# Designing a nanobody against a nucleoside diphosphate kinase regulator

The binder covers a surface of strands, loops and a little helix on a nucleoside diphosphate kinase regulator from Gammaproteobacteria. Nonpolar side chains lie there alongside serines and charged groups. None of these binders has been made or tested; all structures and binding effects are computed.

Target sequence: MNLEPEIFICETDYDQLNSFLSRQASNQDIHLLMAELDRAEIIPTNEMPDNVVRMYSEVTFTVSTTGKTFSAQLVYPNEVSSRDTISILSPVGSALLGLSVGQSIEWPLSIDRRTLVKIENVNNSHIDK

Starting nanobody: QVQLVESGGGLVQAGGSLRLSCAASGFTDDIVFVHWYRQAPGKEREWVAAILIIFGVKHYADSVKGRFTISRDNAKNTVYLQMNSLKPEDTAVYYCNVRVALDNGGTEDYWGQGTQVTVSS

The predicted pose of the binder on its target:
Amino acid sequence: MNLEPEIFICETDYDQLNSFLSRQASNQDIHLLMAELDRAEIIPTNEMPDNVVRMYSEVTFTVSTTGKTFSAQLVYPNEVSSRDTISILSPVGSALLGLSVGQSIEWPLSIDRRTLVKIENVNNSHIDK
Amino acid sequence: QVQLVESGGGLVQAGGSLRLSCAASGFTDDIVFVHWYRQAPGKEREWVAAILIIFGVKHYADSVKGRFTISRDNAKNTVYLQMNSLKPEDTAVYYCNVRVALDNGGTEDYWGQGTQVTVSS
């Protein structure tokens, strides 16, 4: 039936991401993010579950092949910094938006090896509603 | 015991290039992020670039975008900073910072001793 994970995006993020995309130069690669926005279920910001990846979420990942975890914050490209961040325009950044705790993405480690990266935790406590 | 060794610094004329290396050894935990920082005399430490190892995501400070490239050689457990079109403003001690994932879900930072880069005008 549906082979891709369900994703949810709050109205605030949807509006801000569309505004951001409308300002990108024609030579920016925005196709992955646009595709994620097209398939997302848009919900009111005040109804957004706490366990869903939003812009500025701090996301904790578990890599299935090693069992190790790490965290990074999802940000806009001009906000990448010394903090452990992932740009929304990166392939992994676009894939994370709207996923929930417990969902996984499949990621290539090499040409013939893949791993599952599970969303172990999402911390949204620092994000205004 | 863990060790981080930066190398590749030196004296170069403006417009020139250098390649810095950060060789990591003795790590039993997974390296997640590698950052490059720099510190010029009398200035605060400045973030330069990062690589998120598993995803291959690379980030750069605005001041170095288009001139610096971060990369990794997995076989040698070494991260590189290729610095092109160097300017006198790039003169600094460059530090490698490695963040590792711990079994308990936290991270831990390790710092190298630094390598001096001097760009003459």

Numbering runs sequentially along each chain, without an antibody scheme. The binder's CDR2 loop lies against target F70, I86, V92 and W107, while CDR1, CDR3 and the framework meet target V80 to D84. Binder aspartates reach target K68.

Each trial makes replacements in the baseline, the best binder so far.

## 1. F33R and F55L

Once the F33R/F55L variant is considered, binding is expected to fall far below the baseline's. No reliable pose emerges. In the baseline, binder F33 rests on target D84, and binder F55 fills a nonpolar patch of target F70, I86, V92, W107 and V117. Leucine probably covers less of that patch, though the arginine could also be responsible.

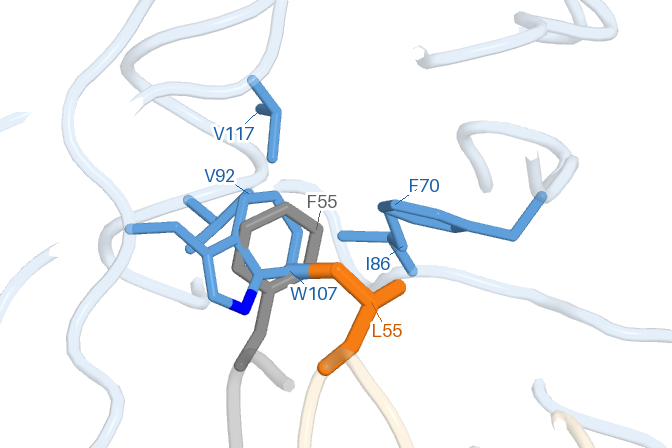
F55L beside target F70, I86, V92, W107 and V117, with the old side chain gray, the new one orange and target residues blue. Here and below, any dashes link polar atoms that lie close in one sampled model; the text follows the consensus of the predictions, so the two can differ.

## 2. F33S and D103N

Basically, F33S with D103N leaves predicted binding about where it was. Binder S33 trades packing on target D84 for a hydrogen bond, while neutral N103 gives up the salt bridge to target K68. Binder L52 also loses its packing on target F70 and I86. Gains and losses may cancel, or these contacts may matter little. The baseline stays.

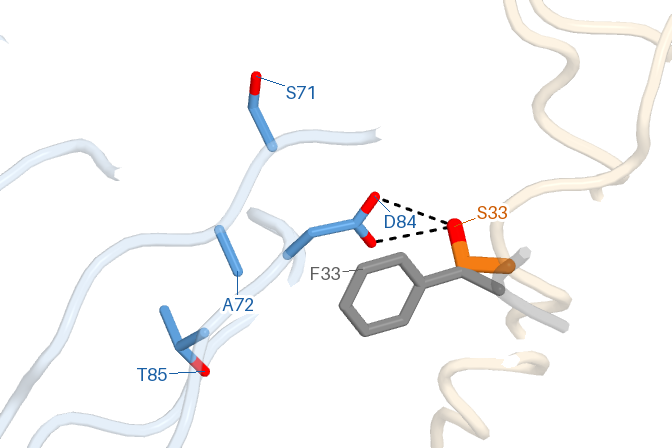
F33S beside target S71, A72, D84 and T85.

## 3. H35D and G105I

For the H35D/G105I variant, we'd expect much weaker binding than the baseline's. Its placement is uncertain. Binder H35 normally packs on target S82 and hydrogen-bonds to D84, so aspartate here would plausibly bring two negative charges together. Binder G105 only grazes target T69, but isoleucine could restrict the CDR3 backbone.

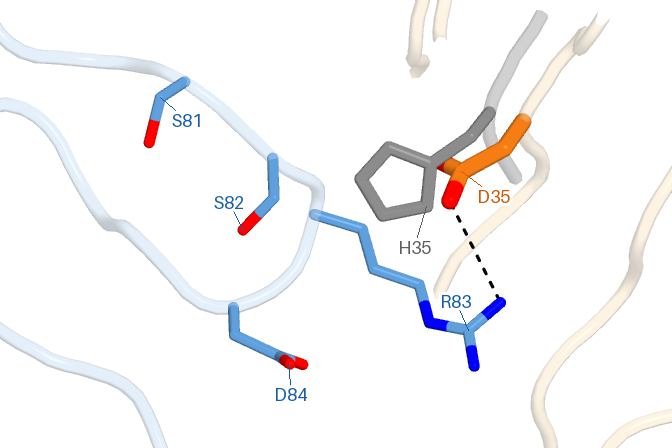
H35D beside target S81, S82, R83 and D84.

## 4. R99Y and D103Y

With R99Y and D103Y in place, binding is expected to decrease sharply. The model finds no convincing complex. Binder R99 forms a salt bridge with target D84 and a hydrogen bond to the S82 backbone, and tyrosine cannot supply its charge. Since trial 2 tolerates losing the bridge from binder D103, suspicion falls on position 99, although Y103 adds bulk too.

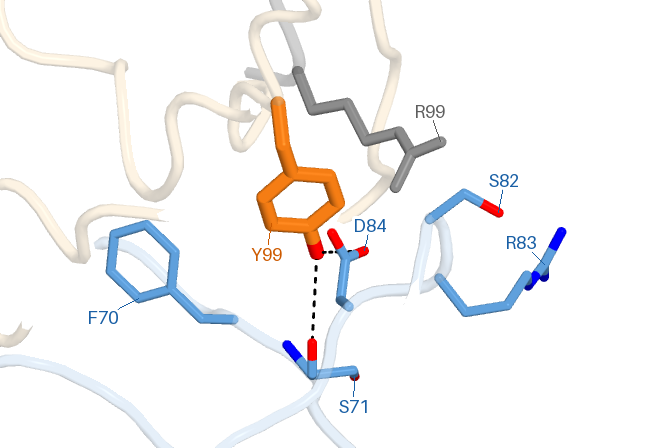
R99Y beside target F70, S71, S82, R83 and D84.

## 5. H59I and G105Q

Together, H59I and G105Q push predicted binding steeply downward. No dependable pose remains. Baseline H59 touches target V80, I86 and S87 and hydrogen-bonds to the T85 backbone. A branched, nonpolar side chain may suit this partly polar spot poorly. Alternatively, CDR3 may need G105, which is also replaced in trial 3.

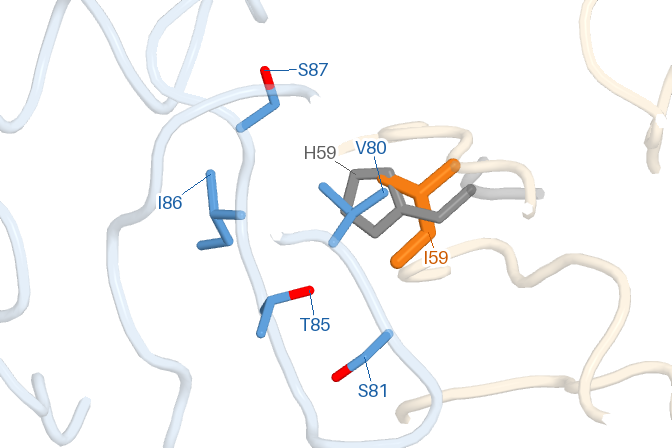
H59I beside target V80, S81, T85, I86 and S87.

## 6. F33S and F55M

For F33S with F55M, we'd expect binding far weaker than the baseline's. Again the binder cannot be placed with confidence. F33S is tolerated in trial 2, with a different partner, which makes F55M the likelier cause. Flexible methionine, like leucine, lacks the broad ring that binder F55 lays among target F70, W107 and their neighbours.

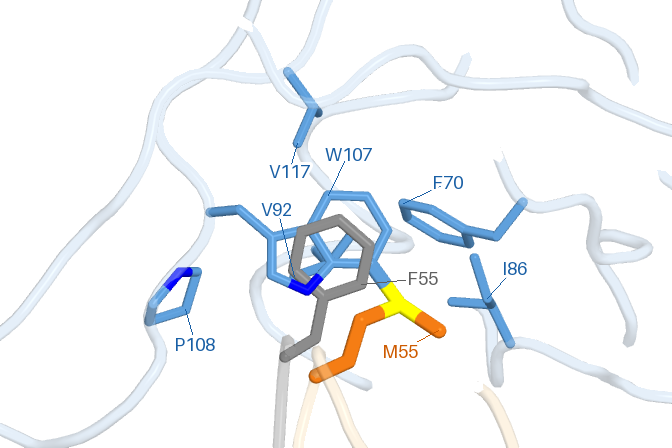
F55M beside target F70, I86, V92, W107, P108 and V117.

## 7. T28I

Once T28I is introduced, binding is expected to increase relative to the baseline. Neither side chain at this CDR1 position keeps steady contact with the target. Elsewhere, the binder's G105 gains a backbone hydrogen bond with target T69, while its I54 leaves target V63. The effect is presumably indirect, perhaps through loop shape. T28I enters the baseline.

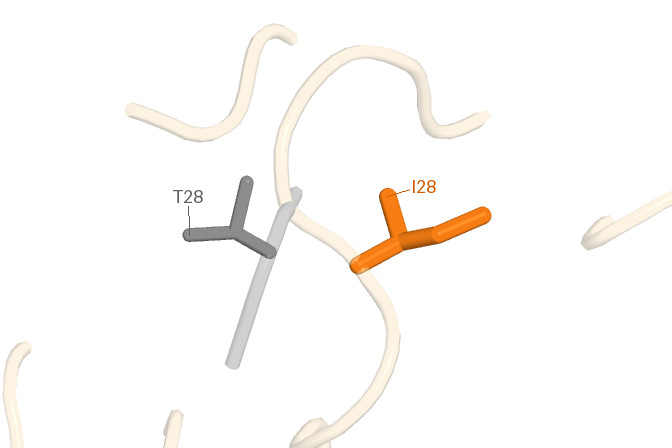
T28I in superposed binders, with no target residue close enough to draw.

## 8. F33Y and D103A

Basically, F33Y with D103A drives predicted binding far down. Binder Y33 still packs on target D84 and adds a hydrogen bond to the T85 backbone, but loses the phenylalanine's contact with A72. Binder H35 loses its hydrogen bond to target D84, and A103 cannot pair with target K68. The added hydroxyl may disturb the arrangement around D84, though the two replacements cannot be separated.

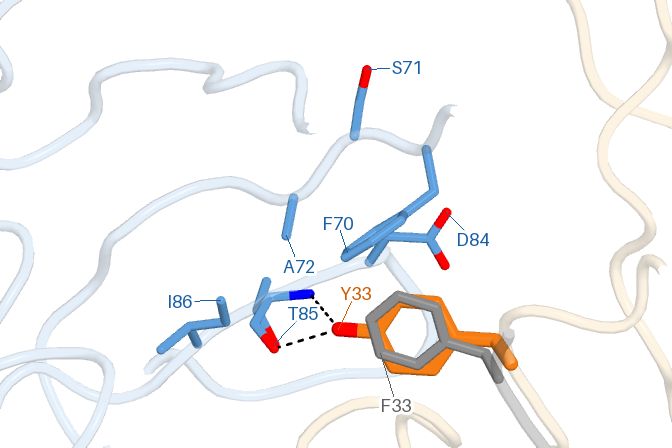
F33Y beside target F70, S71, A72, D84, T85 and I86.

## 9. D30I and L52F

For the D30I/L52F variant, we'd expect binding well below the baseline's. The resulting pose is unreliable. Isoleucine removes the charge that pairs binder D30 with target K68. Binder L52 fits against target F70 and I86, where a rigid ring may be too large. Either change could account for the loss.

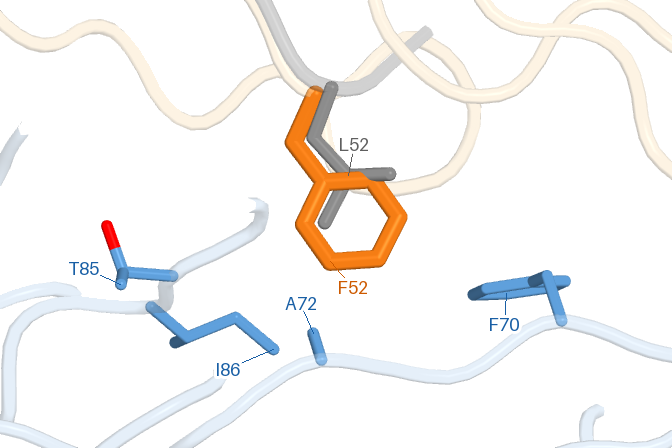
L52F beside target F70, A72, T85 and I86.

## 10. L52T and I54F

With L52T and I54F combined, binding is expected to drop markedly. No credible complex is found. Baseline L52 and I54 both touch target F70, and also reach I86 and L109, respectively. Threonine is shorter and more polar, while phenylalanine is bulkier, so the pair may spoil the fit of CDR2 on this nonpolar surface.

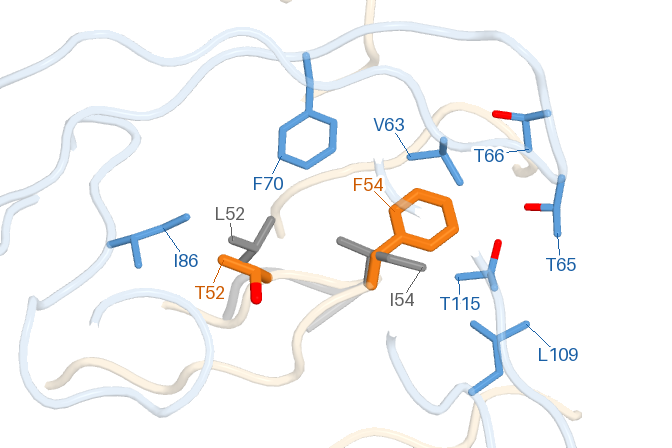
I54F and L52T beside target V63, T65, T66, F70, I86, L109 and T115.

## 11. G56N and H59S

G56N with H59S pushes predicted binding upward. Binder position 56 has no steady target contact before or after. Binder S59 keeps only target V80, giving up I86, S87 and the hydrogen bond to T85, while binder I54 regains target V63. These contacts do not readily explain the gain; a smaller residue at 59 may let CDR2 settle better. Both replacements are carried forward.

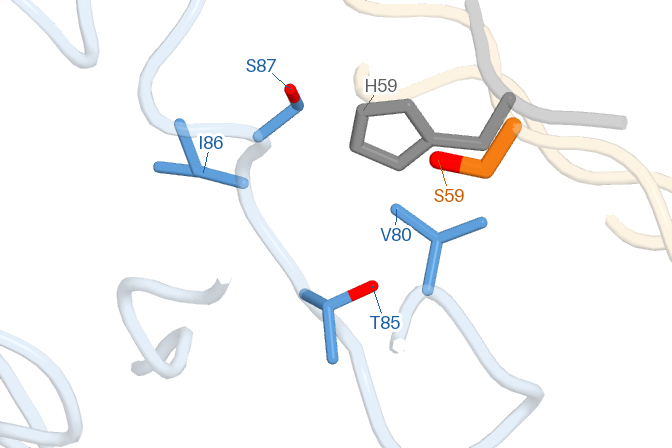
H59S beside target V80, T85, I86 and S87.

## 12. D30G and I54G

For the D30G/I54G variant, we'd expect much weaker binding than the baseline's. It yields no trustworthy pose. Glycine removes the side chains through which binder D30 touches target K68 and binder I54 packs on target V63, F70 and L109. Lost packing and floppier loops are both plausible causes.

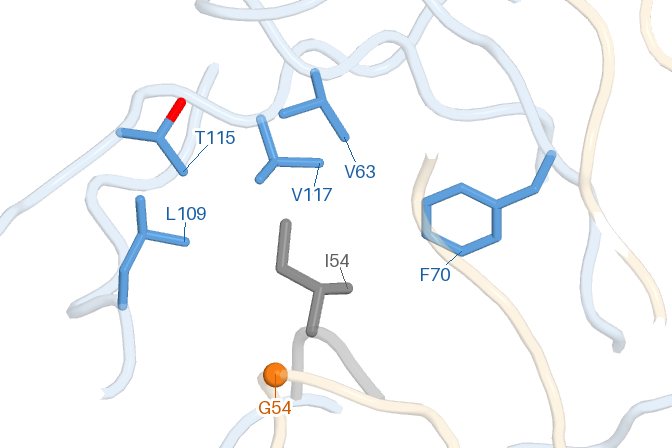
I54G in superposition beside target V63, F70, L109, T115 and V117.

## 13. V57N and A101P

Once the V57N/A101P variant is considered, binding is expected to rise above the baseline's. Binder V57 merely packs on target S90, whereas N57 hydrogen-bonds to it and also reaches I86 and V92. Binder P101 hardly touches the target, like the alanine before it, but may stiffen CDR3.

The binder's D29 gains a salt bridge to target K68 as D103 loses one, and its I31 replaces V32 against target F70. Both replacements join the baseline, with their separate contributions unresolved.

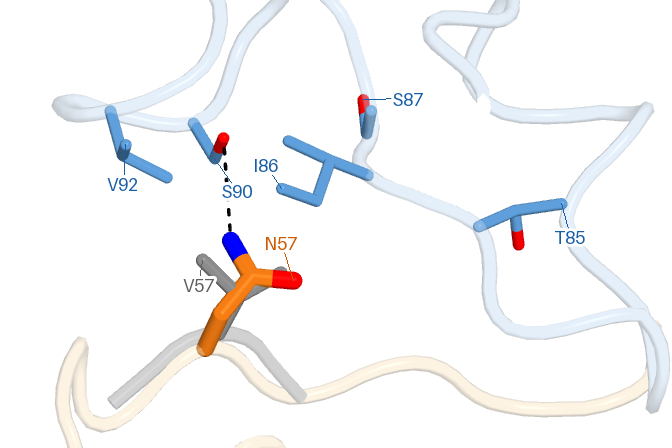
V57N beside target T85, I86, S87, S90 and V92.

## 14. S59L and R99K

Basically, S59L with R99K sends predicted binding sharply lower. Binder L59 touches target V80, just as serine does. Binder K99 still touches target D84 but loses the salt bridge and the hydrogen bond to the S82 backbone. Target K68 also switches back from binder D29 to D103. Arginine's forked tip can probably bridge two partners where lysine cannot, though leucine may contribute to the loss.

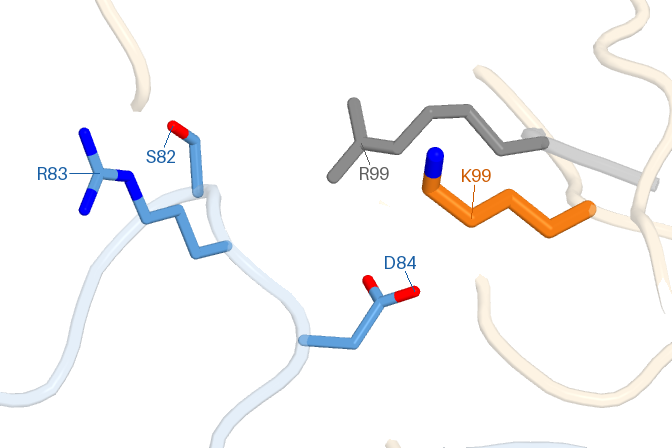
R99K beside target S82, R83 and D84.

## 15. N57S

For the N57S variant, we'd expect binding far weaker than the baseline's. Binder S57 only brushes target S90 and V92, losing the hydrogen bond and the packing on I86. Binder F55 also slips off target I105, and binder F33 off target T85. This lone replacement isolates position 57: polarity is apparently not enough without asparagine's reach.

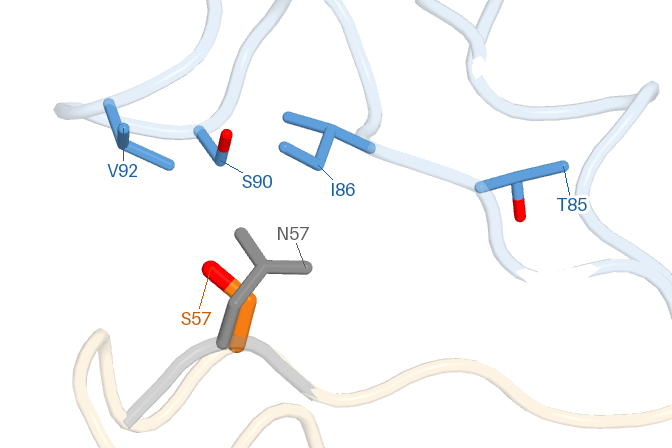
N57S beside target T85, I86, S90 and V92.

## What this target wants from a binder

The best design comes from trial 13 and carries T28I, G56N, V57N, H59S and A101P. Its modelled interface is confident, and it is predicted to bind far better than the starting nanobody.

Final nanobody: QVQLVESGGGLVQAGGSLRLSCAASGFIDDIVFVHWYRQAPGKEREWVAAILIIFNNKSYADSVKGRFTISRDNAKNTVYLQMNSLKPEDTAVYYCNVRVPLDNGGTEDYWGQGTQVTVSS

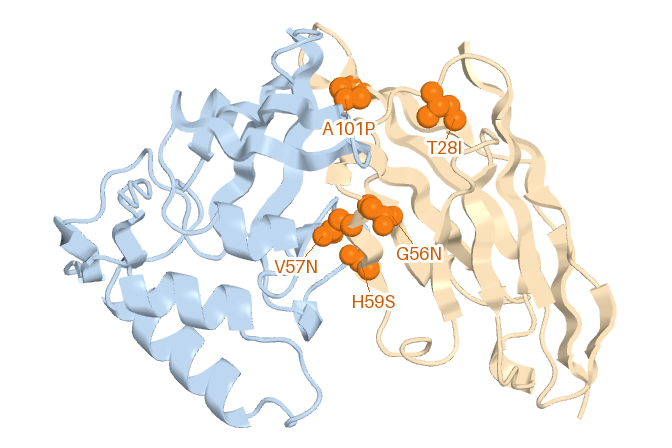
The whole final complex, with the target pale blue, the binder pale orange and side chains that differ from the start as orange spheres.

The predictions favor a nonpolar CDR2 core, with aromatic F55 on the target patch around F70 and W107, supported by aliphatic L52 and I54. Beside it, they favor binder N57, which both packs and hydrogen-bonds to target S90, and a small serine at binder position 59.

At the target's S82 and D84, they favor keeping binder R99 and H35, with F33 and framework Y37 and W47 packing nearby. Target K68 is paired with a binder aspartate, although which one varies.

The predictions discourage shortening N57. Less firmly, because the evidence comes from paired replacements, they discourage removing the F55 ring, resizing L52 or I54, replacing R99 or G105, placing a branched nonpolar residue at 59, or setting a negative charge against target D84.